The target was the bacterial tRNA (N6-threonylcarbamoyladenosine(37)-N6)-methyltransferase TrmO: MTNINFNPIGYIKSPFEKIEEIPPQSIYANDKKAIIEINQEYVDGLKGLDKLSHIIVLFYFNKSKDYSLITHTPWSKEKKGVFSTRSPRRPNAIGLSIVKLLKVTGNKVIIQGVDMLHGTPILDIKPYSKKLNP

The starting antibody Fv, with VH and VL each numbered sequentially, was: VH: EVQLLESGGGLVQPGGSLRLSCAASGFTFKYWGMMWVRQAPGKGLEWVSSINPDGSQIFYADTVKGRFTISRDNSKNTLYLQMNSLRAEDTAVYYCARILNDPTWAGVYWGQGTLVTVSS VL: QSALTQPASVSGSPGQSITISCTGTSSDLGPSSYVSWYQQHPGKAPKLMIYDNSNHLSGVSNRFSGSKSGNTASLTISGLQAEDEADYYCSSLSSGNSLVFGTGTKVTVL

Co-folded model of the target and the binder:
């Protein structure tokens, strides 16, 4: 069986330094800006990114230590399987955000609509397009 | 500078009613779930009720169901607890708390509490 | 009304480590449960120390650590200090959407 290992491509600088500052619904974070600082060895991978209006950011919930296949749902009467949720308590604690791209300068990717803690490791960046995403 | 300030506690006879208020400031109240937790003198913490940010989901401890009503007014940044048919065992300090919505009902910020005494 | 079981008291000398247990039924504290720990000094409101089983709230010393295994959660205080003398409560959201607190543990620093 093949082991799967990820190395972060960079880290986020966000306005959320404390968990209690992060709004429970991402729509309340729409105006919040952040900077992804890309490790120098990957900077050439940013070529052409500045032409996009929105990007997909894949990140790691580095504060999540356990998982549950059935998610406890405090505001709902229904339990759900974890893959029907965005809970960070999943077997591979990968997060996904679609964010507005404001600017790319050097190794910095400036984005808007962020709900991640400062220092969150970034795994990958992909283009977002309605043509590619039904 | 999150602040929560409970009020409305006092002495009441069994069978009576009280309405507690919790005034919130220093944060956008409508974004956060809230709860009431009580503590009888010399005893531990006991959850009373929880309410989600828009008030559409409400939960009660079995010991208070049918007697207590939690509500919120997001335009006034205020949480309420209407307590009816009060009993001696409802005597406690009542705290309001702002919770981490997901994944838990962890109380992050607490008021100082307001004392309710139910005594003949 | 259900409660999570904690020892009534735990004591230790300055600089030592102590552990407080918190045990519930599978419905009150199971694999999908999120356990929190609170510190309460006399006359004060509870203070959240640990959330989501093992995560520190901002400003909480890393001398406090939380863990969960099976139906039991644990809070460990290392490097025990006089100001750690307080009551400690665990809490868990049950499968029935009821928040359940532990019975509380008084920590005494000898």
């Amino acid at each position: 069986m093949t082991n799967i290992n990820f190395n972060p491509i960079g880290y986020i600088k966000s306005p959320f330094e404390k968990i209690e500052e992060i709004p429970p619904q991402s729509i309340y974070a729409n105006d919040k800006k952040a900077i992804i600082e890309i490790n120098q060895e990957y900077v050439d991978g940013l070529k052409g990114l500045d032409k996009l209006s929105h990007i997909i950011v894949l990140f790691y919930f580095n504060k999540s230590k356990d998982y549950s296949l059935i998610t406890h749902t405090p505001w709902s009467k229904e339990k759900k399987g974890v893959f029907s949720t965005r809970s960070p308590r999943r077997p591979n604690a990968i997060g996904l955000s679609i964010v507005k791209l404001l600017k790319v300068t050097g190794n910095k990717v400036i984005i808007q609509g962020v709900d991640m803690l400062h220092g969150t490791p970034i795994l990958d960046i992909k283009p977002y397009s309605k043509k590619l995403n039904p | 500078e999150v602040q929560l300030l409970e009020s409305g506690g006092g002495l009441v006879q069994p069978g009576g009613s009280l309405r507690l208020s919790c005034a919130a400031s220093g944060f956008t109240f409508k974004y956060w779930g809230m709860m009431w937790v009580r503590q009888a003198p010399g005893k531990g913490l006991e959850w009373v009720s929880s309410i989600n940010p828009d008030g559409s989901q409400i939960f009660y401890a079995d010991t208070v169901k049918g007697r207590f009503t939690i509500s919120r007014d997001n335009s006034k940044n205020t949480l309420y607890l209407q307590m009816n048919s009060l009993r001696a065992e409802d005597t406690a300090v009542y705290y309001c708390a702002r919770i981490l919505n997901d994944p838990t009902w962890a109380g992050v910020y607490w008021g100082q509490g307001t004392l309710v005494t139910v005594s003949s | 009304q259900s409660a999570l079981t904690q020892p009534a008291s735990v004591s230790g000398s300055p600089g030592q480590s102590i552990t407080i247990s918190c045990t519930g039924t599978s419905s009150d504290l199971g694999p999908s449960s999120y356990v929190s720990w609170y510190q309460q000094h006399p006359g004060k409101a509870p203070k959240l120390m640990i959330y989501d089983n093992s995560n520190h709230l901002s400003g909480v010393s890393n001398r406090f650590s939380g863990s969960k295994s099976g139906n039991t959660a644990s809070l460990t205080i290392s490097g025990l200090q006089a100001e750690d003398e307080a009551d400690y409560y665990c809490s868990s959201l049950s499968s029935g959407n009821s928040l359940v607190f532990g019975t509380g543990t008084k920590v005494t620093v000898l």

All structures and outcomes here were computed predictions, and none was tested by experiment.

The first step, VH N52W/F59I with VL Y51W, was predicted to impair binding greatly. VH Asn52 and Phe59 had rested against target Trp75, and the VL framework residue Tyr51 against target Ile19. The mutant could not be placed reliably on the target. Two new tryptophans may have crowded these sites, but no single mutation could be blamed. The starting design remained the template.

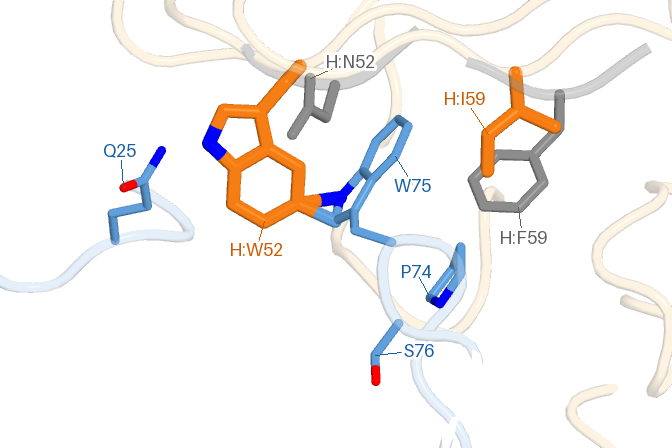
VH F59I/N52W near target Pro74, Trp75 and Ser76, with old side chains in gray, new ones in orange and target residues in blue. These views use one predicted model apiece and draw its polar contacts as dashes; the text counts only contacts that most of the models share.

VH I51T with VL L57N gave a worse predicted binder and was dropped. VH Ile51 had only grazed target Trp75, while VL Leu57 had leaned on target Glu20. Both mutations exchanged a hydrophobic side chain for a polar one, but without a dependable model of the complex, the cause stayed unclear.

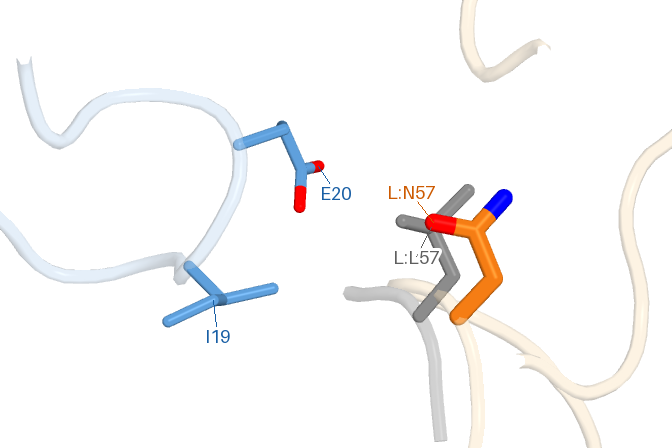
VL L57N beside target Ile19 and Glu20.

VH P103Y with VL S95D was predicted to bind more tightly than the template. In CDR-H3, Pro103 had scarcely reached target Pro74, whereas the larger tyrosine lay against target His72, Pro74 and Ser87. VL Asp95 turned a marginal contact with target Lys79 into a salt bridge. VH Asp102 also engaged target Pro74 and Trp75, although VH Asn101 left target Pro24. Aromatic packing and charge pairing could each have helped, and both mutations entered the template.

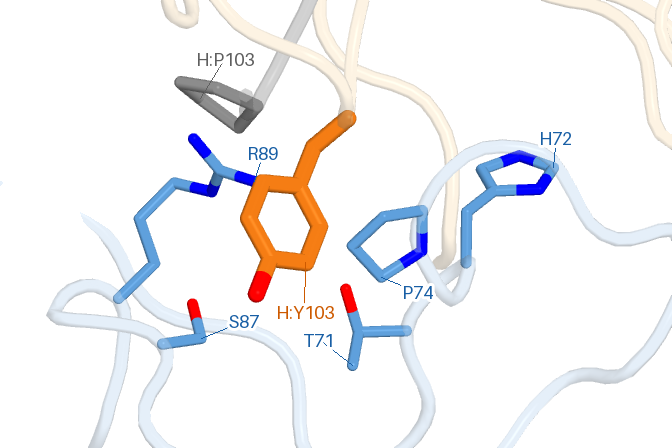
VH P103Y among target His72, Pro74, Ser87 and Arg89.

With VH K30W/N52V, binding was expected to be far poorer, and the template stood. VH Lys30 had been at the fringe of target Tyr28, and VH Asn52 directly against target Trp75. No trustworthy bound structure emerged. A second large setback involving VH Asn52 suggested that its small polar amide suited the site, although neither step changed it alone.

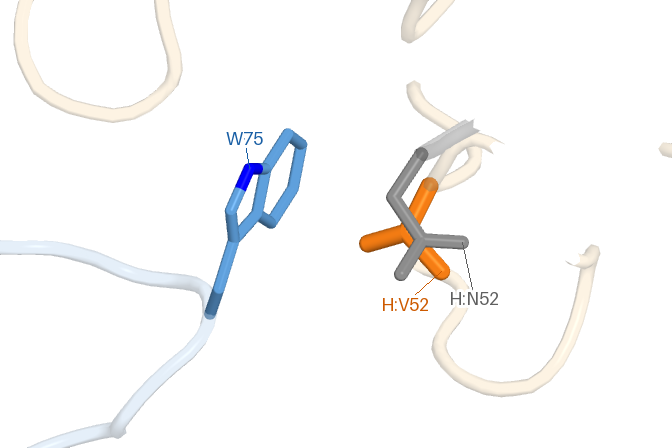
VH N52V next to target Trp75.

VH I51L/P53N with VL S32D was a predicted improvement and became the template. VH Pro53 had hardly contacted target Tyr28, but asparagine offered an amide that hydrogen-bonded to it. VL Asp32 gave up serine's hydrogen bond to the backbone of target Ile70, packing against that residue and forming a salt bridge with target Lys79. VH Leu51 stayed as peripheral as isoleucine had been. Some packing was lost elsewhere, including that of VH Leu100 on target Ile19.

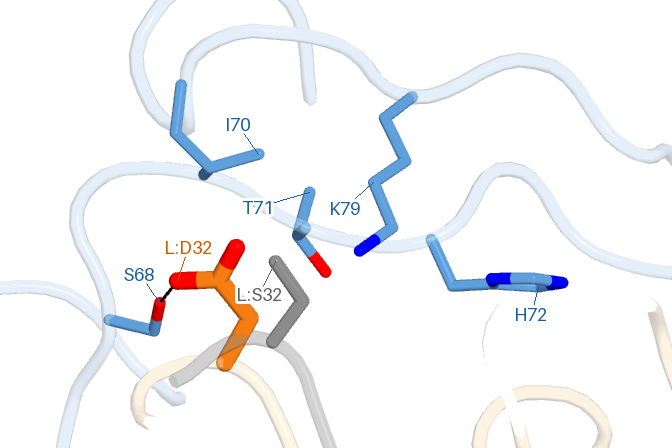
VL S32D near target Ser68, Ile70 and Lys79.

The reversion VL D32S was modelled as a neutral change. Serine lost the salt bridge to target Lys79 but still touched it, and recovered the hydrogen bond to the target Ile70 backbone. This implied that the preceding gain came mainly from the VH pair, plausibly through Asn53. The template kept VL Asp32.

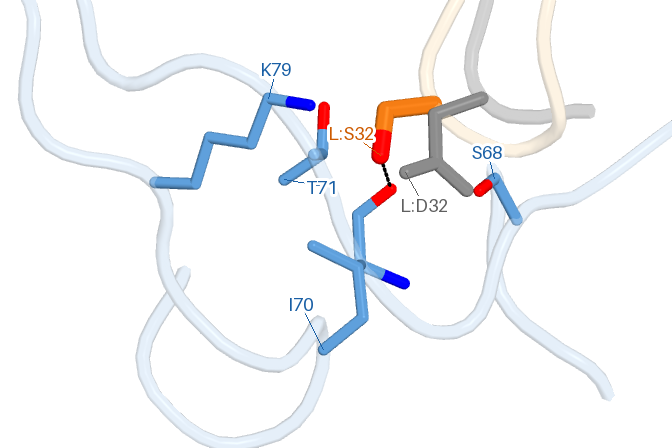
VL D32S near target Ile70, Thr71 and Lys79.

VL Y34T/H56R left predicted binding on par with the template and was not adopted. The shorter threonine still met target Arg89 but lost tyrosine's packing and backbone hydrogen bond at target Ser68. VL Arg56 brought a positive charge close to target Lys65, and VL Asp52 lost its salt bridge to target Arg89. VH Tyr103 regained target Ser87, but the contacts did not fully explain why the losses cost so little.

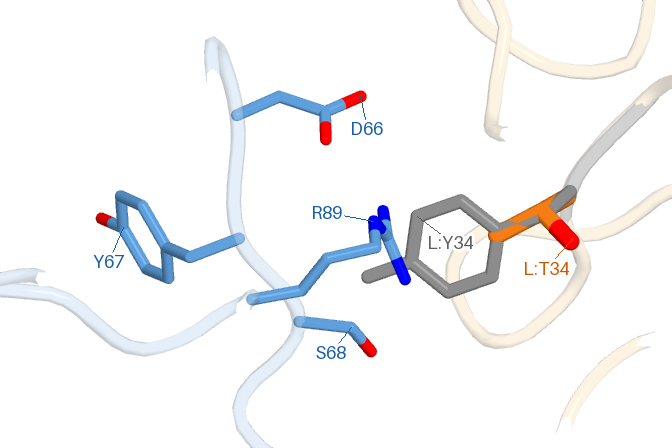
VL Y34T beside target Tyr67, Ser68 and Arg89.

When VL L93M was made, binding was expected to be comparable. VL Leu93 only brushed target His72 in this template, and methionine found no lasting partner. Elsewhere, new hydrogen bonds to target Thr71 and Glu20 may have offset losses at target Ser68 and Arg89. Leucine was retained.

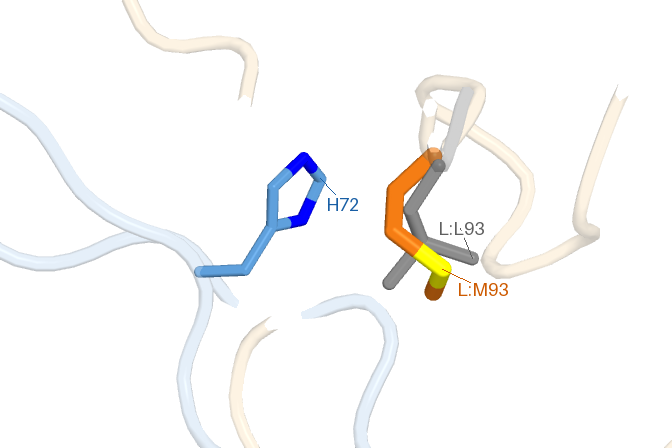
VL L93M next to target His72.

VH Y31D/Y109R was a predicted impairment and was set aside. VH Asp31 kept contact with target Tyr28 and added target Pro23. VH Tyr109 had lain against target Glu20, yet arginine made no stable contact despite its complementary charge. The loss of either aromatic ring could have mattered, and offering an opposite charge had not been enough to create a salt bridge.

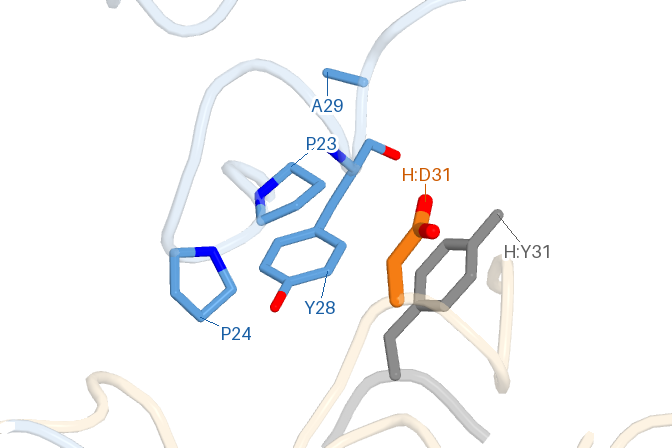
VH Y31D near target Pro23, Pro24 and Tyr28.

VH Y31R/Y103S with VL S58T was computed to be a worse binder, leaving the template unchanged. VH Arg31 still met target Tyr28 and hydrogen-bonded to its backbone. VH Ser103 exchanged tyrosine's packing on target Pro74 for contact and a backbone hydrogen bond with target His72. VL Thr58 touched target Lys18 as serine had. The new hydrogen bonds apparently did not repay the removal of two rings and a lost bond between VL Ser54 and target Lys65.

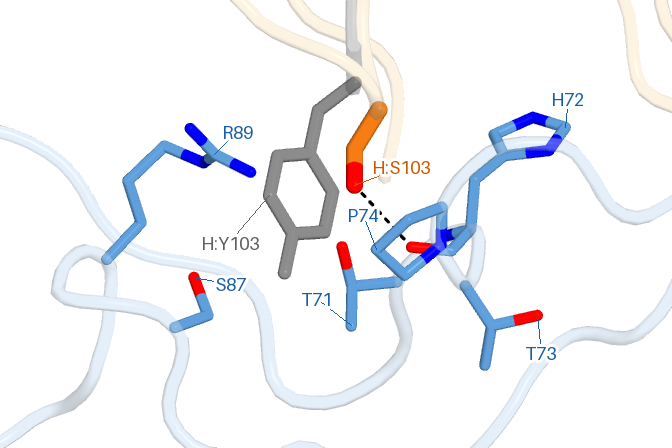
VH Y103S among target His72, Pro74 and Ser87.

VH L51M with VL P31F/Y51S was predicted to bind far more loosely than the template and was discarded. VH Met51 and VL Phe31 remained marginal, like the residues they replaced. VL Ser51, however, lost tyrosine's contact with target Ile19, while VL Asp32 and Tyr34 let go of target Ile70 and Ser68, respectively. Removing a ring from a hydrophobic partner was one plausible cause, and disturbing CDR-L1 by replacing its proline was another.

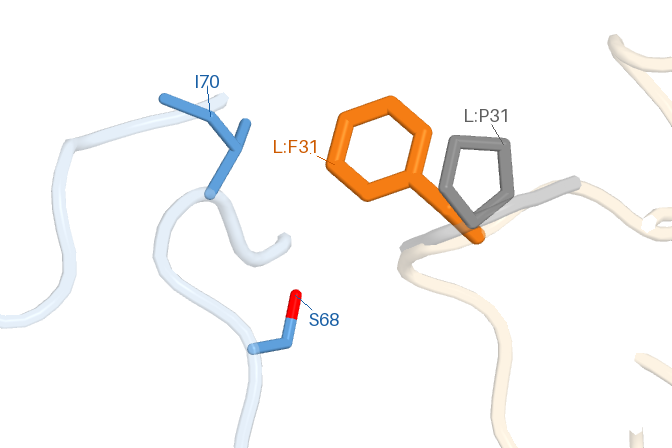
VL P31F beside target Ser68 and Ile70.

With VH D102M and VL Y51W, binding was expected to be much poorer, so neither was kept. VH Asp102 had touched target Pro74 and hydrogen-bonded to target Trp75, a bond methionine was ill suited to make. The mutant had no reliable binding mode to inspect. Both larger and smaller replacements of VL Tyr51 had now accompanied large losses, suggesting a specific fit against target Ile19, though other mutations were always present.

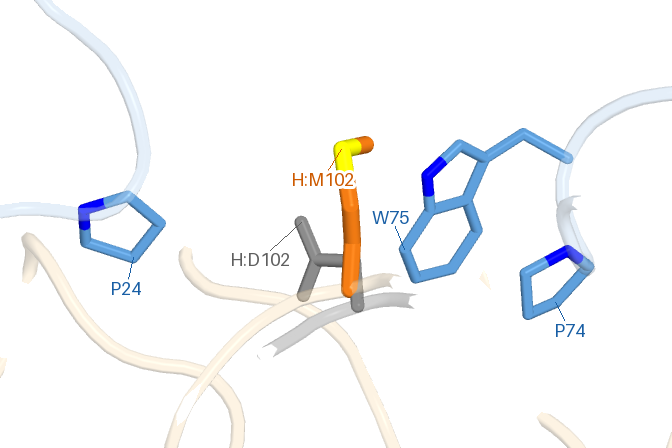
VH D102M near target Pro24, Pro74 and Trp75.

VH L51N/N52L/D102R was a severe predicted impairment and was rejected. Neither VH Asn51 nor Leu52 held a steady contact, and VH Arg102 touched target Trp75 without aspartate's hydrogen bond. VH Ser50 and Phe59 also lost that tryptophan, and VH Asn53 lost its bond to target Tyr28. This broad loss of CDR-H2 contacts probably explained the result.

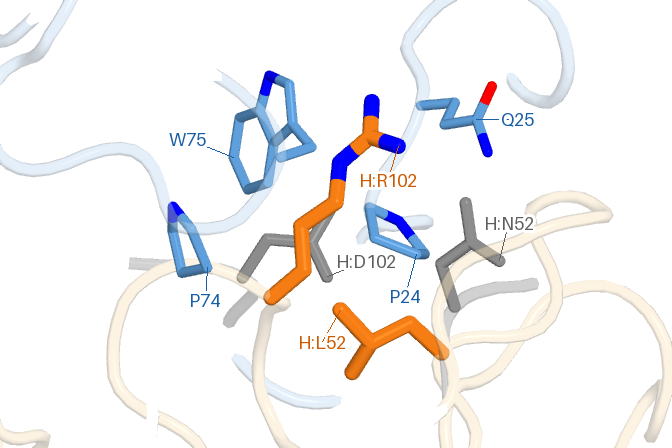
VH D102R/N52L around target Pro24, Gln25, Pro74 and Trp75.

VH W105F gave a far better predicted binder and became the template. The tryptophan had rested on target Trp75, while the smaller phenylalanine settled on target Pro74. VH Tyr103 left that proline, packed against target Pro88 and hydrogen-bonded through its backbone to target Arg89, which also gained a bond from VH Thr104. VL Asp32 lost its salt bridge to target Lys79. This single mutation earned the credit, probably because a smaller ring let CDR-H3 fit the target more closely.

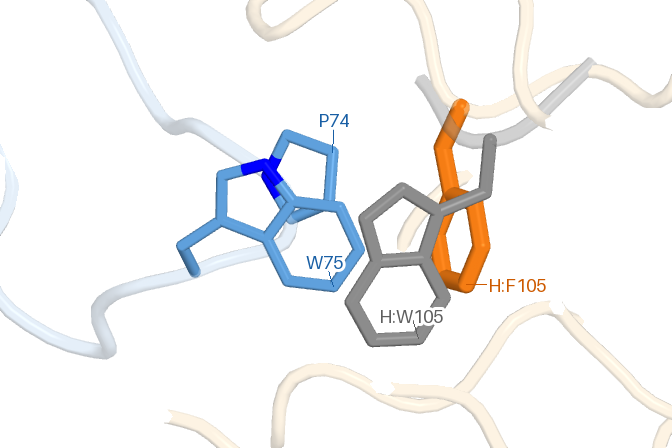
VH W105F beside target Pro74 and Trp75.

VL L93R was modelled as binding much more loosely than the template and was not carried forward. Leucine now nestled against target His72, Thr73 and Pro74. Arginine kept the histidine contact and hydrogen-bonded to the backbone of target Thr73 and Ser76, but VH Phe105 regained target Trp75, and VH Tyr103 shifted from target Pro88 back to Pro74. Uncharged methionine had been tolerated in an earlier template, so arginine's charge, or its length in the rearranged site, may have undone the CDR-H3 fit.

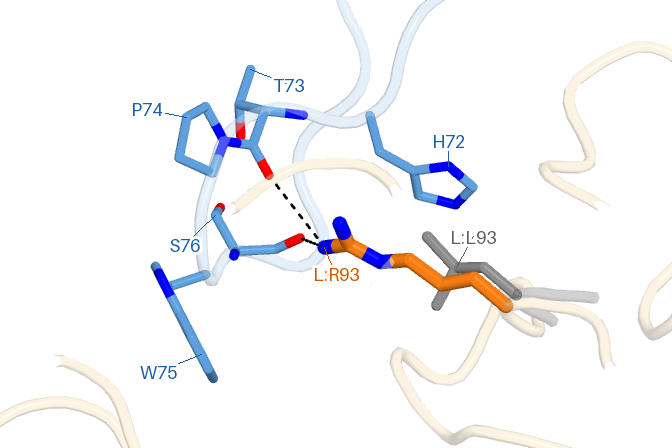
VL L93R along target His72, Thr73, Pro74 and Ser76.

When VL Y34Q/N55E/L93I was made, binding was expected to be poorer, and the template was kept. VL Gln34 lost tyrosine's hold on target Tyr67, Ser68 and Arg89. VL Glu55 kept a backbone hydrogen bond to target Lys65 but not Lys63, and VL Ile93 packed only against target His72. CDR-H3 also lost its new contacts with target Pro88 and Arg89. Since VL Tyr34 had once been replaced without net cost, that indirect loss may have mattered more.

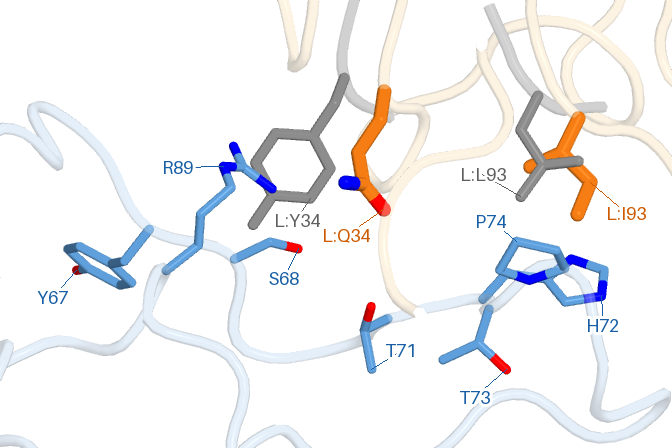
VL Y34Q/L93I near target Tyr67, Ser68, His72 and Arg89.

The best design carried VH I51L/P53N/P103Y/W105F and VL S32D/S95D, had a confidently modelled interface, and was predicted to bind far better than the start: VH: EVQLLESGGGLVQPGGSLRLSCAASGFTFKYWGMMWVRQAPGKGLEWVSSLNNDGSQIFYADTVKGRFTISRDNSKNTLYLQMNSLRAEDTAVYYCARILNDYTFAGVYWGQGTLVTVSS VL: QSALTQPASVSGSPGQSITISCTGTSSDLGPDSYVSWYQQHPGKAPKLMIYDNSNHLSGVSNRFSGSKSGNTASLTISGLQAEDEADYYCSSLSDGNSLVFGTGTKVTVL

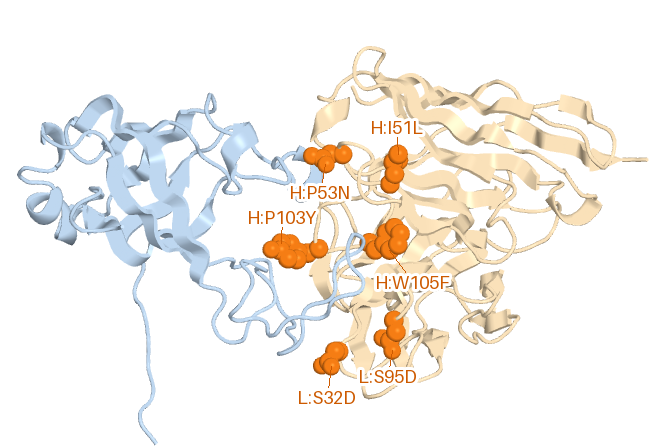
The whole final complex, with the target in pale blue, the binder in pale orange and the side chains that differ from the start as orange spheres.

Overall, the predictions favored a binder that surrounded target Pro74 and Trp75 and reached on to target Pro88 and Arg89. The clearest preferences, each isolated by a single mutation, were phenylalanine over tryptophan at VH 105 and leucine over arginine at VL 93. Combined mutations pointed to tyrosine at VH 103, and to the short polar VH Asn52 and Asp102 with aromatic VH Phe59 around target Trp75. Farther out, they supported VH Tyr31 and a hydrogen-bonding VH Asn53 at target Tyr28, VL Tyr51 at target Ile19, VH Tyr109 at target Glu20, and an acidic VL Asp95 at target Lys79. VL 32 accepted either serine or aspartate. The predictions disfavored designs that put hydrophobic side chains at VH 52, resized VL Tyr51, or traded the VH interface tyrosines for charged or small polar residues, even when new hydrogen bonds appeared.